# Fitting a nanobody to a lipocalin-family protein

A surface that mixes oily side chains with charges and exposed backbone posed two demands at once: a binder had to cover the nonpolar parts closely while compensating the polar groups for any water it displaced. The site considered here, on a lipocalin/cytosolic fatty-acid binding domain-containing protein from Aureoumbra lagunensis, combined a hydrophobic helical patch with chemically mixed strands and loops.

Target sequence: MSDPSYIIGTWRSVAHDGEMDKFFTERGIPFPIRKILTLMADHGEVIFEIKNNELVETEVGTFKNTVKEGRPLDGTKVPFVAPDGVKGMTYYEFSDGMIKIIEVVTEDDQVIHEFKQEGDKVIRKISNSKSGTFFTITLARK

Starting nanobody (VHH, 113 residues): EVQLVESGGGVVQPGGSLRLSCVASRITVGDDIMAWYRQTPGNQRDWLATIIPDGTLFYADSVKGRFTVSRDNAKNTVYLQMNSLRPEDTALYYCRDFLDGYWGQGTLVTVSS

Folding the sequences together gives this model.
Amino acid sequence: MSDPSYIIGTWRSVAHDGEMDKFFTERGIPFPIRKILTLMADHGEVIFEIKNNELVETEVGTFKNTVKEGRPLDGTKVPFVAPDGVKGMTYYEFSDGMIKIIEVVTEDDQVIHEFKQEGDKVIRKISNSKSGTFFTITLARK
Amino acid sequence: EVQLVESGGGVVQPGGSLRLSCVASRITVGDDIMAWYRQTPGNQRDWLATIIPDGTLFYADSVKGRFTVSRDNAKNTVYLQMNSLRPEDTALYYCRDFLDGYWGQGTLVTVSS
């Protein structure tokens, strides 16, 4: 039985590691935008909520807040659009003792978000399944 | 639902000019990172230009000096002014809302003599 309760609340980024610029480059994000996104991640804030049996993520940004598509907790896939414009599907999963959010462009081209609980913090690992490139963001409750 | 609608494409001779428009609904273009891309058959979409909320502009080297991105916040519209057009500028042109990740349907530009 999945239990997303550990992720619910408001979180701020307190550390990052890994190959963020390489990851964004592989996902087709142009140079000026990669730098802007990297700076936003260094000072980022995210809100997770459960609404209508869906996990809802709100990214708090410098310019505006962005609410992501709700992902049903039963794992039902919903549409999304990848950074390069290709349409795909996204879904919630609970496996290996943690929350995962999977973004599928094709069977072999996925972005995997893994939320590992580490004491009072959560480590969000974001990986490109095709290349193995990843980065992490350490989240602390706000 | 967010919609981005591009218009202004058409057929033009080399050396000509076109202005593309991207009208947005349900987002505020002045609060987002707005970008223009283009695509030829069989290729990935190429980034061309970006305008961010504070008005800062960015351009790909391939179009710098010929293309200008701008916006009109009152009309919730982003523009791409294309001057000195070349046959290699023939493509489907897309507007993108980067923070929310939406794309328009595209508007076709054909540069031919």
């Amino acid at each position: 039985m999945s239990d997303p309760s550990y992720i619910i609340g408001t979180w701020r980024s307190v550390a990052h590691d890994g190959e963020m610029d390489k990851f964004f480059t592989e996902r087709g994000i142009p140079f000026p935008i990669r730098k802007i996104l990297t700076l936003m991640a260094d000072h980022g804030e995210v809100i997770f909520e459960i609404k209508n049996n869906e996990l809802v993520e709100t990214e708090v940004g410098t310019f505006k807040n962005t609410v992501k598509e709700g992902r049903p907790l039963d794992g039902t896939k919903v549409p999304f659009v990848a950074p390069d414009g290709v349409k795909g599907m996204t879904y919630y999963e609970f496996s290996d003792g943690m929350i995962k959010i999977i973004e599928v462009v094709t069977e072999d081209d996925q972005v995997i978000h893994e939320f590992k609980q580490e004491g009072d913090k959560v480590i969000r690992k974001i990986s490109n399944s095709k290349s193995g490139t990843f980065f992490t963001i350490t989240l602390a409750r706000k | 639902e967010v919609q981005l609608v591009e218009s202004g494409g058409g057929v033009v001779q080399p050396g000509g000019s076109l202005r593309l428009s991207c009208v947005a609904s349900r987002i505020t273009v002045g609060d987002d990172i707005m970008a223009w891309y283009r695509q030829t058959p069989g290729n990935q979409r190429d980034w061309l230009a970006t305008i961010i909320p504070d008005g800062t502009l960015f351009y790909a080297d391939s179009v710098k000096g010929r293309f200008t991105v701008s916006r009109d916040n009152a009309k919730n519209t982003v523009y791409l002014q294309m001057n000195s057009l070349r046959p290699e500028d023939t493509a489907l042109y897309y507007c993108r809302d980067f923070l929310d990740g939406y794309w328009g349907q595209g508007t076709l530009v054909t540069v031919s003599s």

All structures and outcomes below came from computation, and none was measured. Residues were numbered sequentially along each chain, without an antibody numbering scheme. A script chose the replacements, and each candidate was compared with its parent, the best design up to that point.

## Candidate 1: P53→S/L99→M

P53→S/L99→M was predicted to destabilize the complex. In the parent, binder P53 in CDR2 and L99 in CDR3 both rested against target F63, and the leucine also met target K64. The candidate could not be placed reliably on the target, so neither replacement could be blamed individually. The starting design remained the parent.

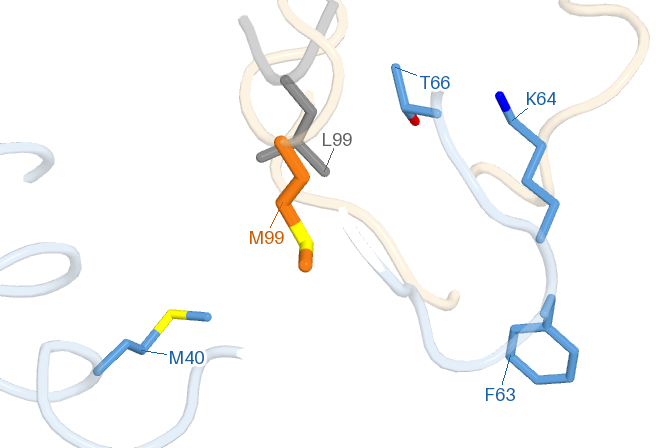
L99→M is shown with the old side chain gray, the new one orange, and target M40, F63, K64 and T66 blue. These views use one predicted model apiece and draw its polar contacts as dashes; a bond that most other predictions lack is treated as absent in the text.

## Candidate 2: I33→L

With I33→L in CDR1, predicted binding was essentially unchanged. Binder I33 had touched I36 on the target helix, and leucine reached both target I33 and I36. The two isomers apparently served this nonpolar patch about equally well, and the parent was retained.

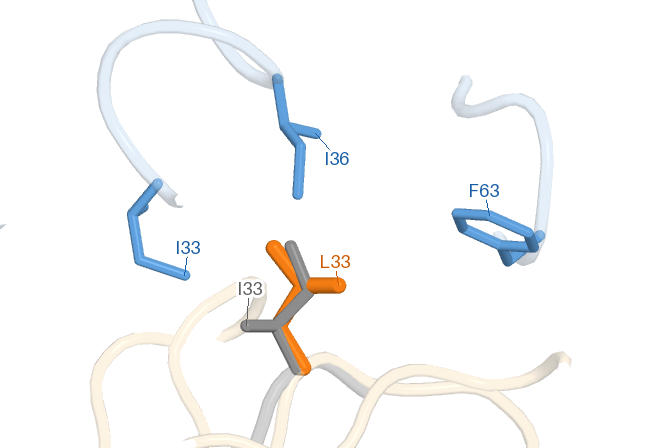
Binder I33→L is shown beside target I33, I36 and F63.

## Candidate 3: L99→H

L99→H was expected to reduce affinity. Leucine had offered a nonpolar surface to target F63 and K64, whereas the histidine variant yielded no dependable binding geometry. A flat, polar ring was plausibly a poorer match for a phenyl group and the hydrocarbon stem of a lysine. Leucine stayed.

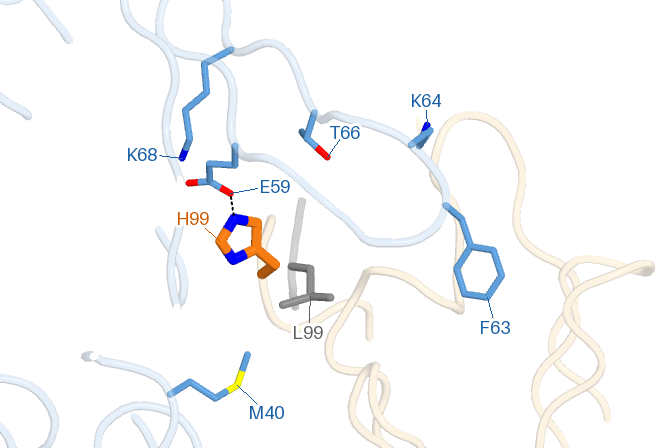
L99→H is shown among target residues including M40, F63, K64 and T66.

## Candidate 4: L99→M

L99→M on its own underperformed in silico and was dropped. The model gave no trustworthy arrangement to compare with leucine's contacts at target F63 and K64. Since methionine is also hydrophobic, leucine's branched shape probably mattered. This replacement could have accounted for the loss in candidate 1, although that did not show P53→S to be harmless.

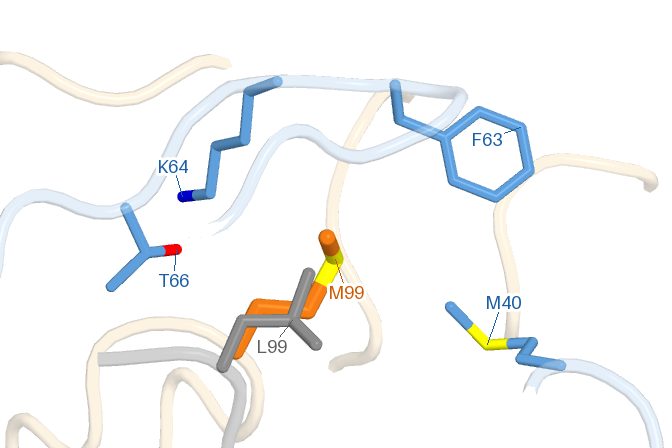
L99→M is shown near target M40, F63, K64 and T66.

## Candidate 5: D32→N/L99→V

D32→N/L99→V was expected to hurt binding. Binder D32 in CDR1 had formed a salt bridge with target K64, the same lysine that binder L99 lay against. Asparagine removed the charge and valine shortened the nonpolar reach. Either could have mattered, but the bound arrangement was uncertain, and neither was kept.

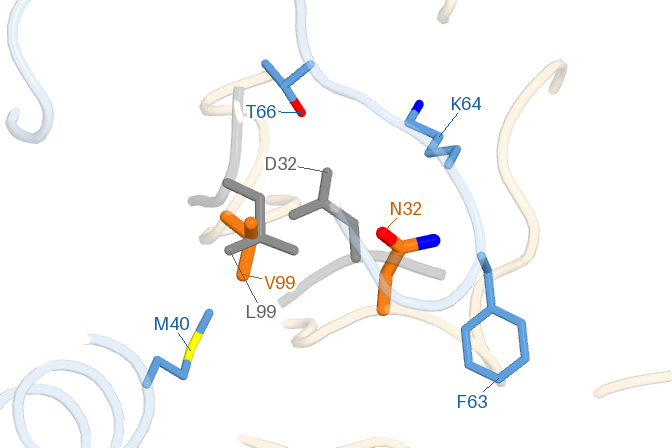
D32→N/L99→V is shown with target M40, F63, K64 and T66.

## Candidate 6: R96→I/F98→I

Predicted binding was reduced by R96→I/F98→I in CDR3. Binder R96 had leaned on target P83 and hydrogen-bonded to its backbone, while binder F98 had covered target I29 and I33. Isoleucine could supply neither a side-chain hydrogen bond nor a broad aromatic face. No convincing complex emerged to show which loss counted, and the parent stood.

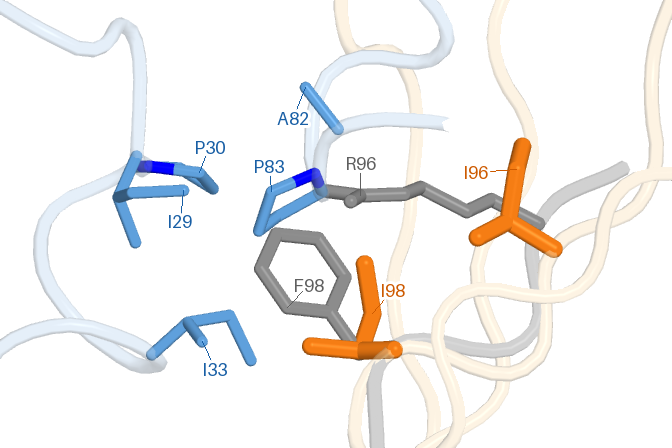
R96→I/F98→I is shown with target I29, P30, I33, A82 and P83.

## Candidate 7: I27→F

I27→F in CDR1 was predicted to stabilize the complex. Both the old isoleucine and the new phenylalanine only grazed target K64, so direct contacts did not explain the gain. An effect on the shape of the binder's loop was one possibility. This candidate became the parent.

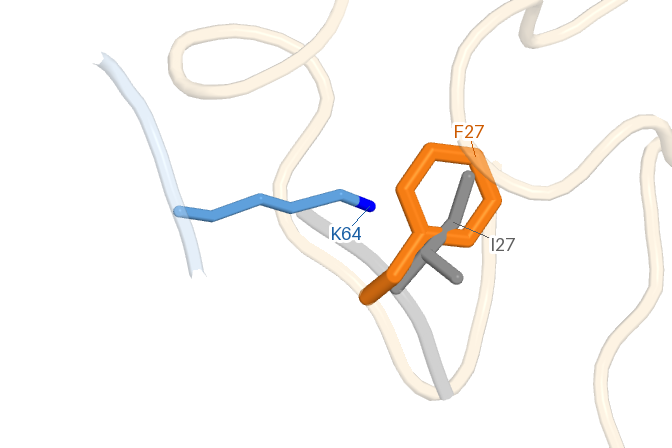
I27→F is shown near target K64.

## Candidate 8: I52→T

I52→T in CDR2 was expected to reduce affinity. Isoleucine had sat against target I36, which the smaller, more polar threonine scarcely reached. Contacts appeared elsewhere, from binder D31 to target F63 and from binder I33 to target I36, but apparently did not make up for the lost hydrophobic surface. The replacement was discarded.

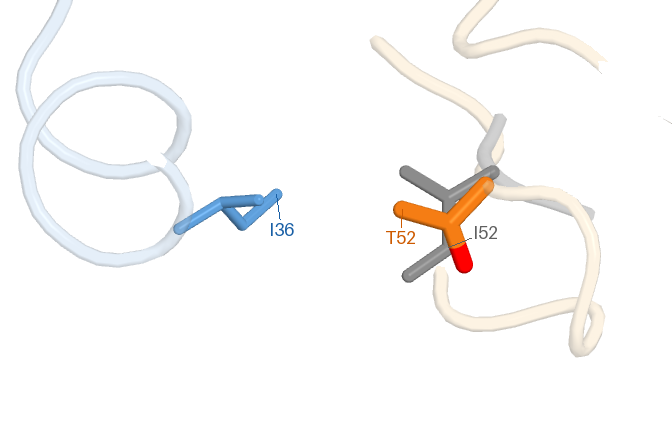
I52→T is shown beside target I36.

## Candidate 9: R96→K/G101→N

R96→K/G101→N outperformed the parent in silico. Lysine preserved the hydrogen bond to the backbone of target P83, though not arginine's packing there. Binder G101 had hardly met target V81, whereas asparagine hydrogen-bonded to the backbone of target V81 and A82. Binder I33 also gained contact with target I36.

An amide is a natural partner for exposed strand backbone, which made binder N101 an attractive explanation, although it was never tested alone. Both replacements were carried forward.

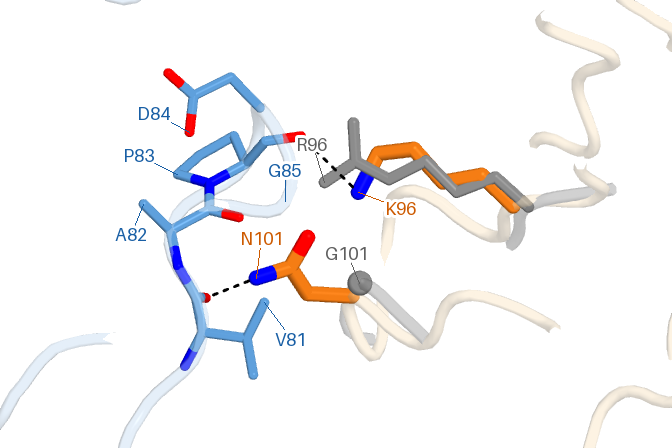
R96→K/G101→N is shown along target V81, A82, P83, D84 and G85.

## Candidate 10: D32→Q/L99→W

D32→Q/L99→W was predicted to destabilize the complex severely. In this parent, binder D32 paired with target K64, and binder L99 lay against target M40 and K64. Glutamine removed the negative charge, and tryptophan may have been too bulky for the space. Without a credible bound structure, both explanations remained inferences. The pair was rejected.

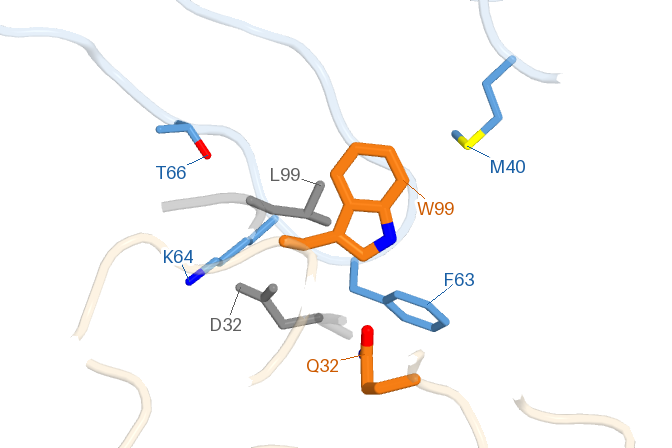
D32→Q/L99→W is shown with target M40, F63, K64 and T66.

## Candidate 11: I33→L

I33→L, now on the updated parent, again left predicted binding about the same. Leucine kept isoleucine's contact with target I36 and also reached target F63. As before, touching more of the target did not amount to a better design, and the parent was unchanged.

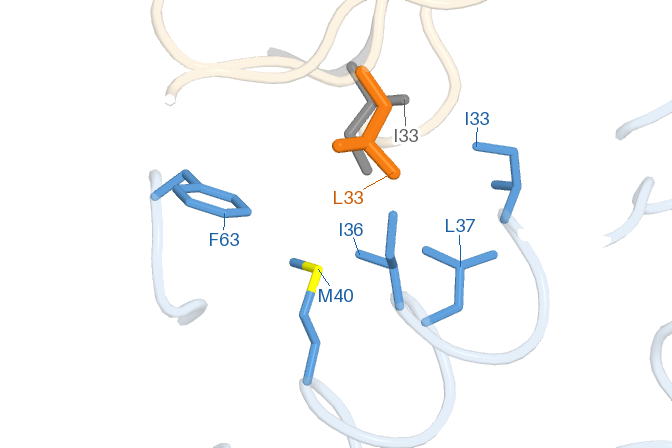
Binder I33→L is shown among target I33, I36, L37, M40 and F63.

## Candidate 12: K96→N

K96→N was expected to enhance affinity. Lysine's hydrogen bond to the backbone of target P83 disappeared, and asparagine made no lasting contact with the target. Packing shifted around the helix: binder F98 gained target L37, binder I33 moved from target I36 to target I33, and binder T50 and I52 lost their contacts with target I33 and I36, respectively.

These mixed changes gave no clear explanation, though a shorter, neutral side chain may have let the binder settle differently. N96 was carried forward.

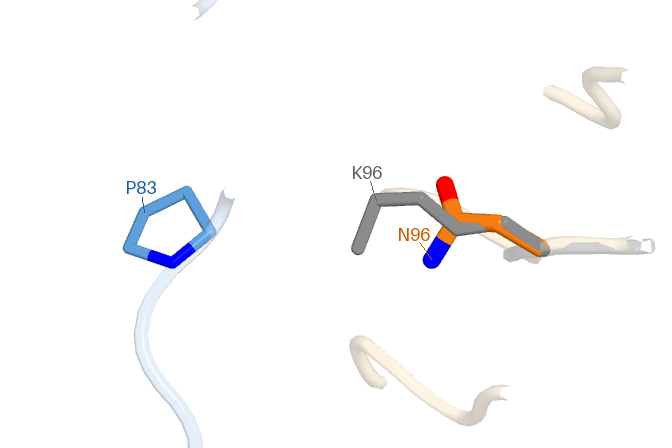
K96→N is shown near target P83.

## Candidate 13: I33→L/T50→L

Predicted binding was improved by I33→L/T50→L. Binder L33 touched target I33, just as the isoleucine had. In CDR2, T50 had only brushed target P32, whereas L50 fitted against both target P32 and I33, putting a larger nonpolar side chain on a nonpolar stretch of helix.

The earlier neutral results for I33→L pointed toward T50→L as the source of the gain, but they came from different parents. Both replacements entered the new parent.

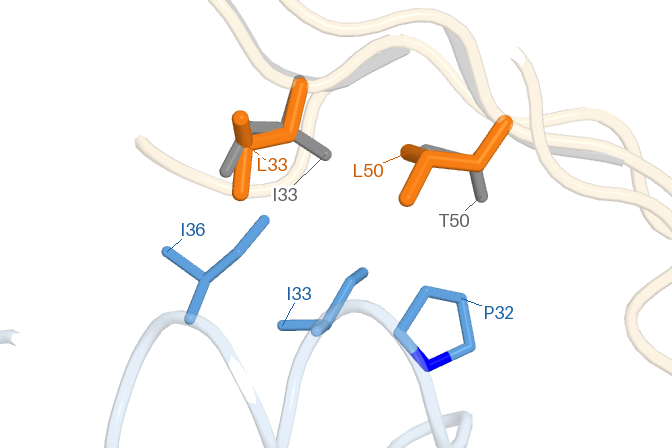
Binder I33→L/T50→L is shown against target P32, I33 and I36.

## Candidate 14: F98→V

F98→V underperformed in silico. The phenyl ring had spanned target I29, I33 and L37, and of these valine retained only I33. Binder L33 shifted from target I33 to I36, and binder L99 picked up target M40. Valine seemed too small to bridge the target's loop and helix, and phenylalanine was retained.

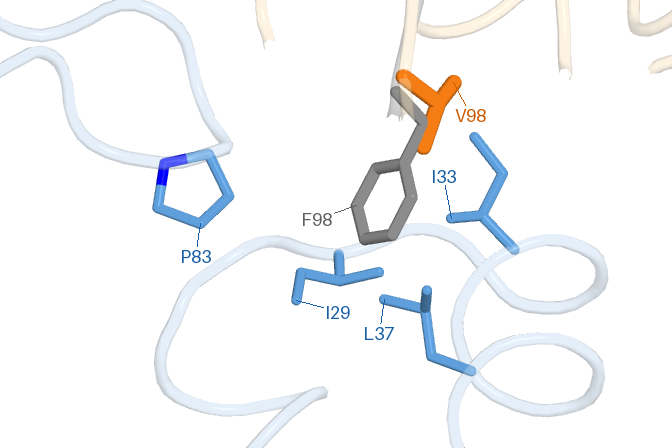
F98→V is shown with target I29, I33, L37 and P83.

## Candidate 15: D97→E/N101→T

D97→E/N101→T was expected to reduce affinity sharply. Glutamate maintained the salt bridge that binder D97 made with target K64. Threonine touched target V81 but lost asparagine's hydrogen bonds to the backbone of target V81 and A82. Elsewhere, binder L33 exchanged target I33 for I36, and binder F98 gained target P83.

The missing hydrogen bonds were the most visible cost, although the longer acid might also have strained CDR3. Neither replacement was kept.

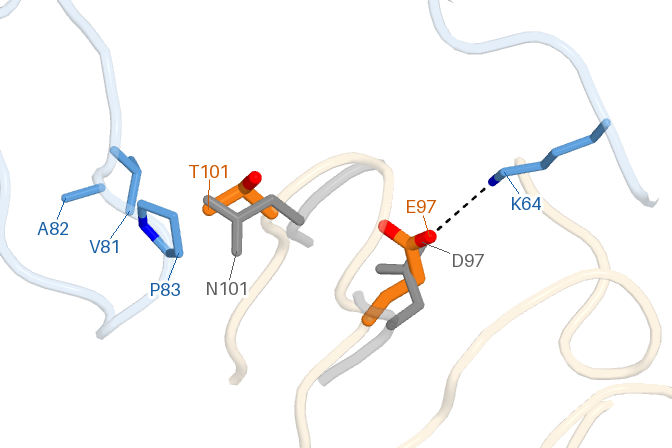
D97→E/N101→T is shown with target K64, V81, A82 and P83.

## Candidate 16: L50→G/P53→V

L50→G/P53→V was expected to hurt binding considerably. Glycine gave up leucine's contacts with target P32 and I33, while valine still met target F63 as proline had. Uncovering the helix was a likely penalty, but adding a glycine and removing a proline could also have loosened CDR2. The parent stayed in place.

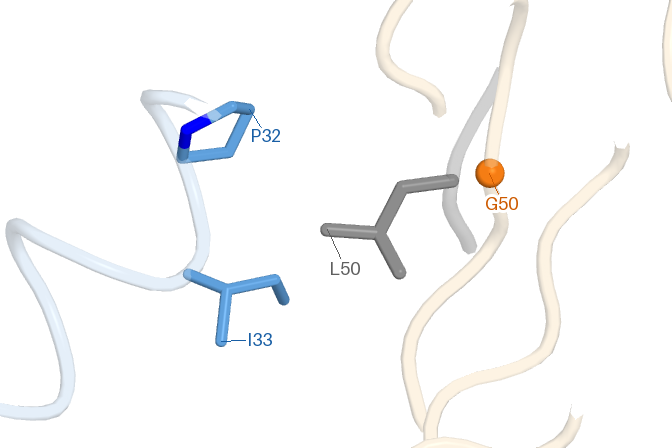
L50→G is shown beside target P32 and I33.

## Candidate 17: F58→Y

F58→Y in CDR2 performed on a par with the parent in silico. Either ring lay against target P32, consistent with the favorable way aromatic faces meet proline. The added hydroxyl appeared to make little difference, and F58 was kept.

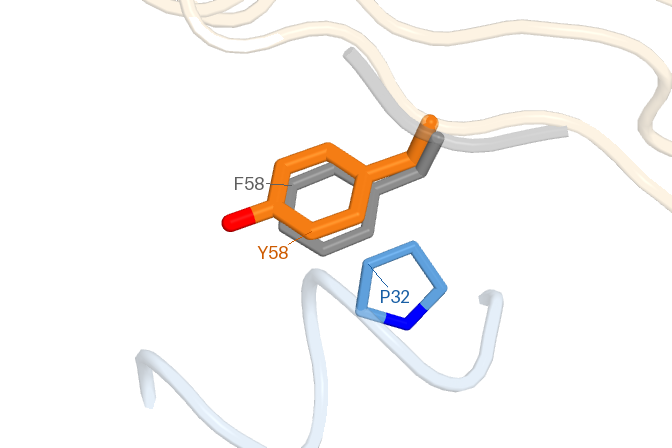
F58→Y is shown against target P32.

## Candidate 18: P53→L/F98→M

Predicted binding was greatly reduced by P53→L/F98→M. Leucine preserved proline's contact with target F63. Methionine touched target I33 and I36 but lost the ring's contacts with target I29 and L37. Binder L33 and L50 both came away from target I33, while binder L33 gained target I36 and binder L99 gained target M40.

A flexible chain may have organized this patch less well than a rigid ring, though the loss of proline could have contributed too. The pair was discarded.

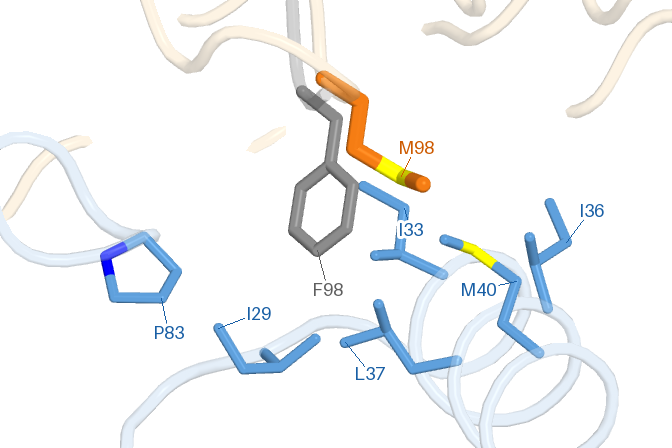
F98→M is shown among target I29, I33, I36, L37, M40 and P83.

## The resulting design

Candidate 13 was the best design overall. It carried I27→F/I33→L/T50→L/R96→N/G101→N, far outperformed the starting nanobody in silico, and had a confidently predicted interface.

Final sequence: EVQLVESGGGVVQPGGSLRLSCVASRFTVGDDLMAWYRQTPGNQRDWLALIIPDGTLFYADSVKGRFTVSRDNAKNTVYLQMNSLRPEDTALYYCNDFLDNYWGQGTLVTVSS

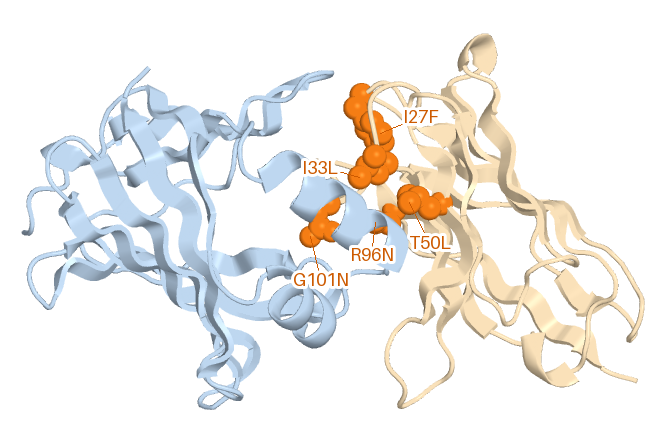
The whole final complex is shown with the target pale blue, the binder pale orange, and side chains that differ from the start as orange spheres.

## What this target wanted from a binder

At the target's helix and adjoining loop, the predictions favored substantial hydrophobic side chains. Binder F98 covered target I29, I33 and L37, binder L50 covered target P32 and I33, and the binder's framework W47 lay on target P30 and P32. Binder position 58 accepted phenylalanine or tyrosine, and position 33 isoleucine or leucine.

Around target K64, the favored arrangement combined the negative charges of binder D32, D97 and D100 with leucine at binder position 99. Every candidate that replaced that leucine fared worse, and the D32 charge was never removed separately. Nearby, binder D31 and P53 rested on target F63.

Along target V81 to G85, the predictions favored an amide at binder position 101 to pair with the backbone, while the binder's framework W103 covered target D84 and G85. They also preferred binder N96 and F27, for reasons that direct contacts did not reveal.

The changes to avoid, by these predictions, were replacing binder L99, shrinking F98, and putting a small polar residue at position 52. Removing L50, P53, N101 or the D32 charge also looked risky, although that evidence came only from paired replacements.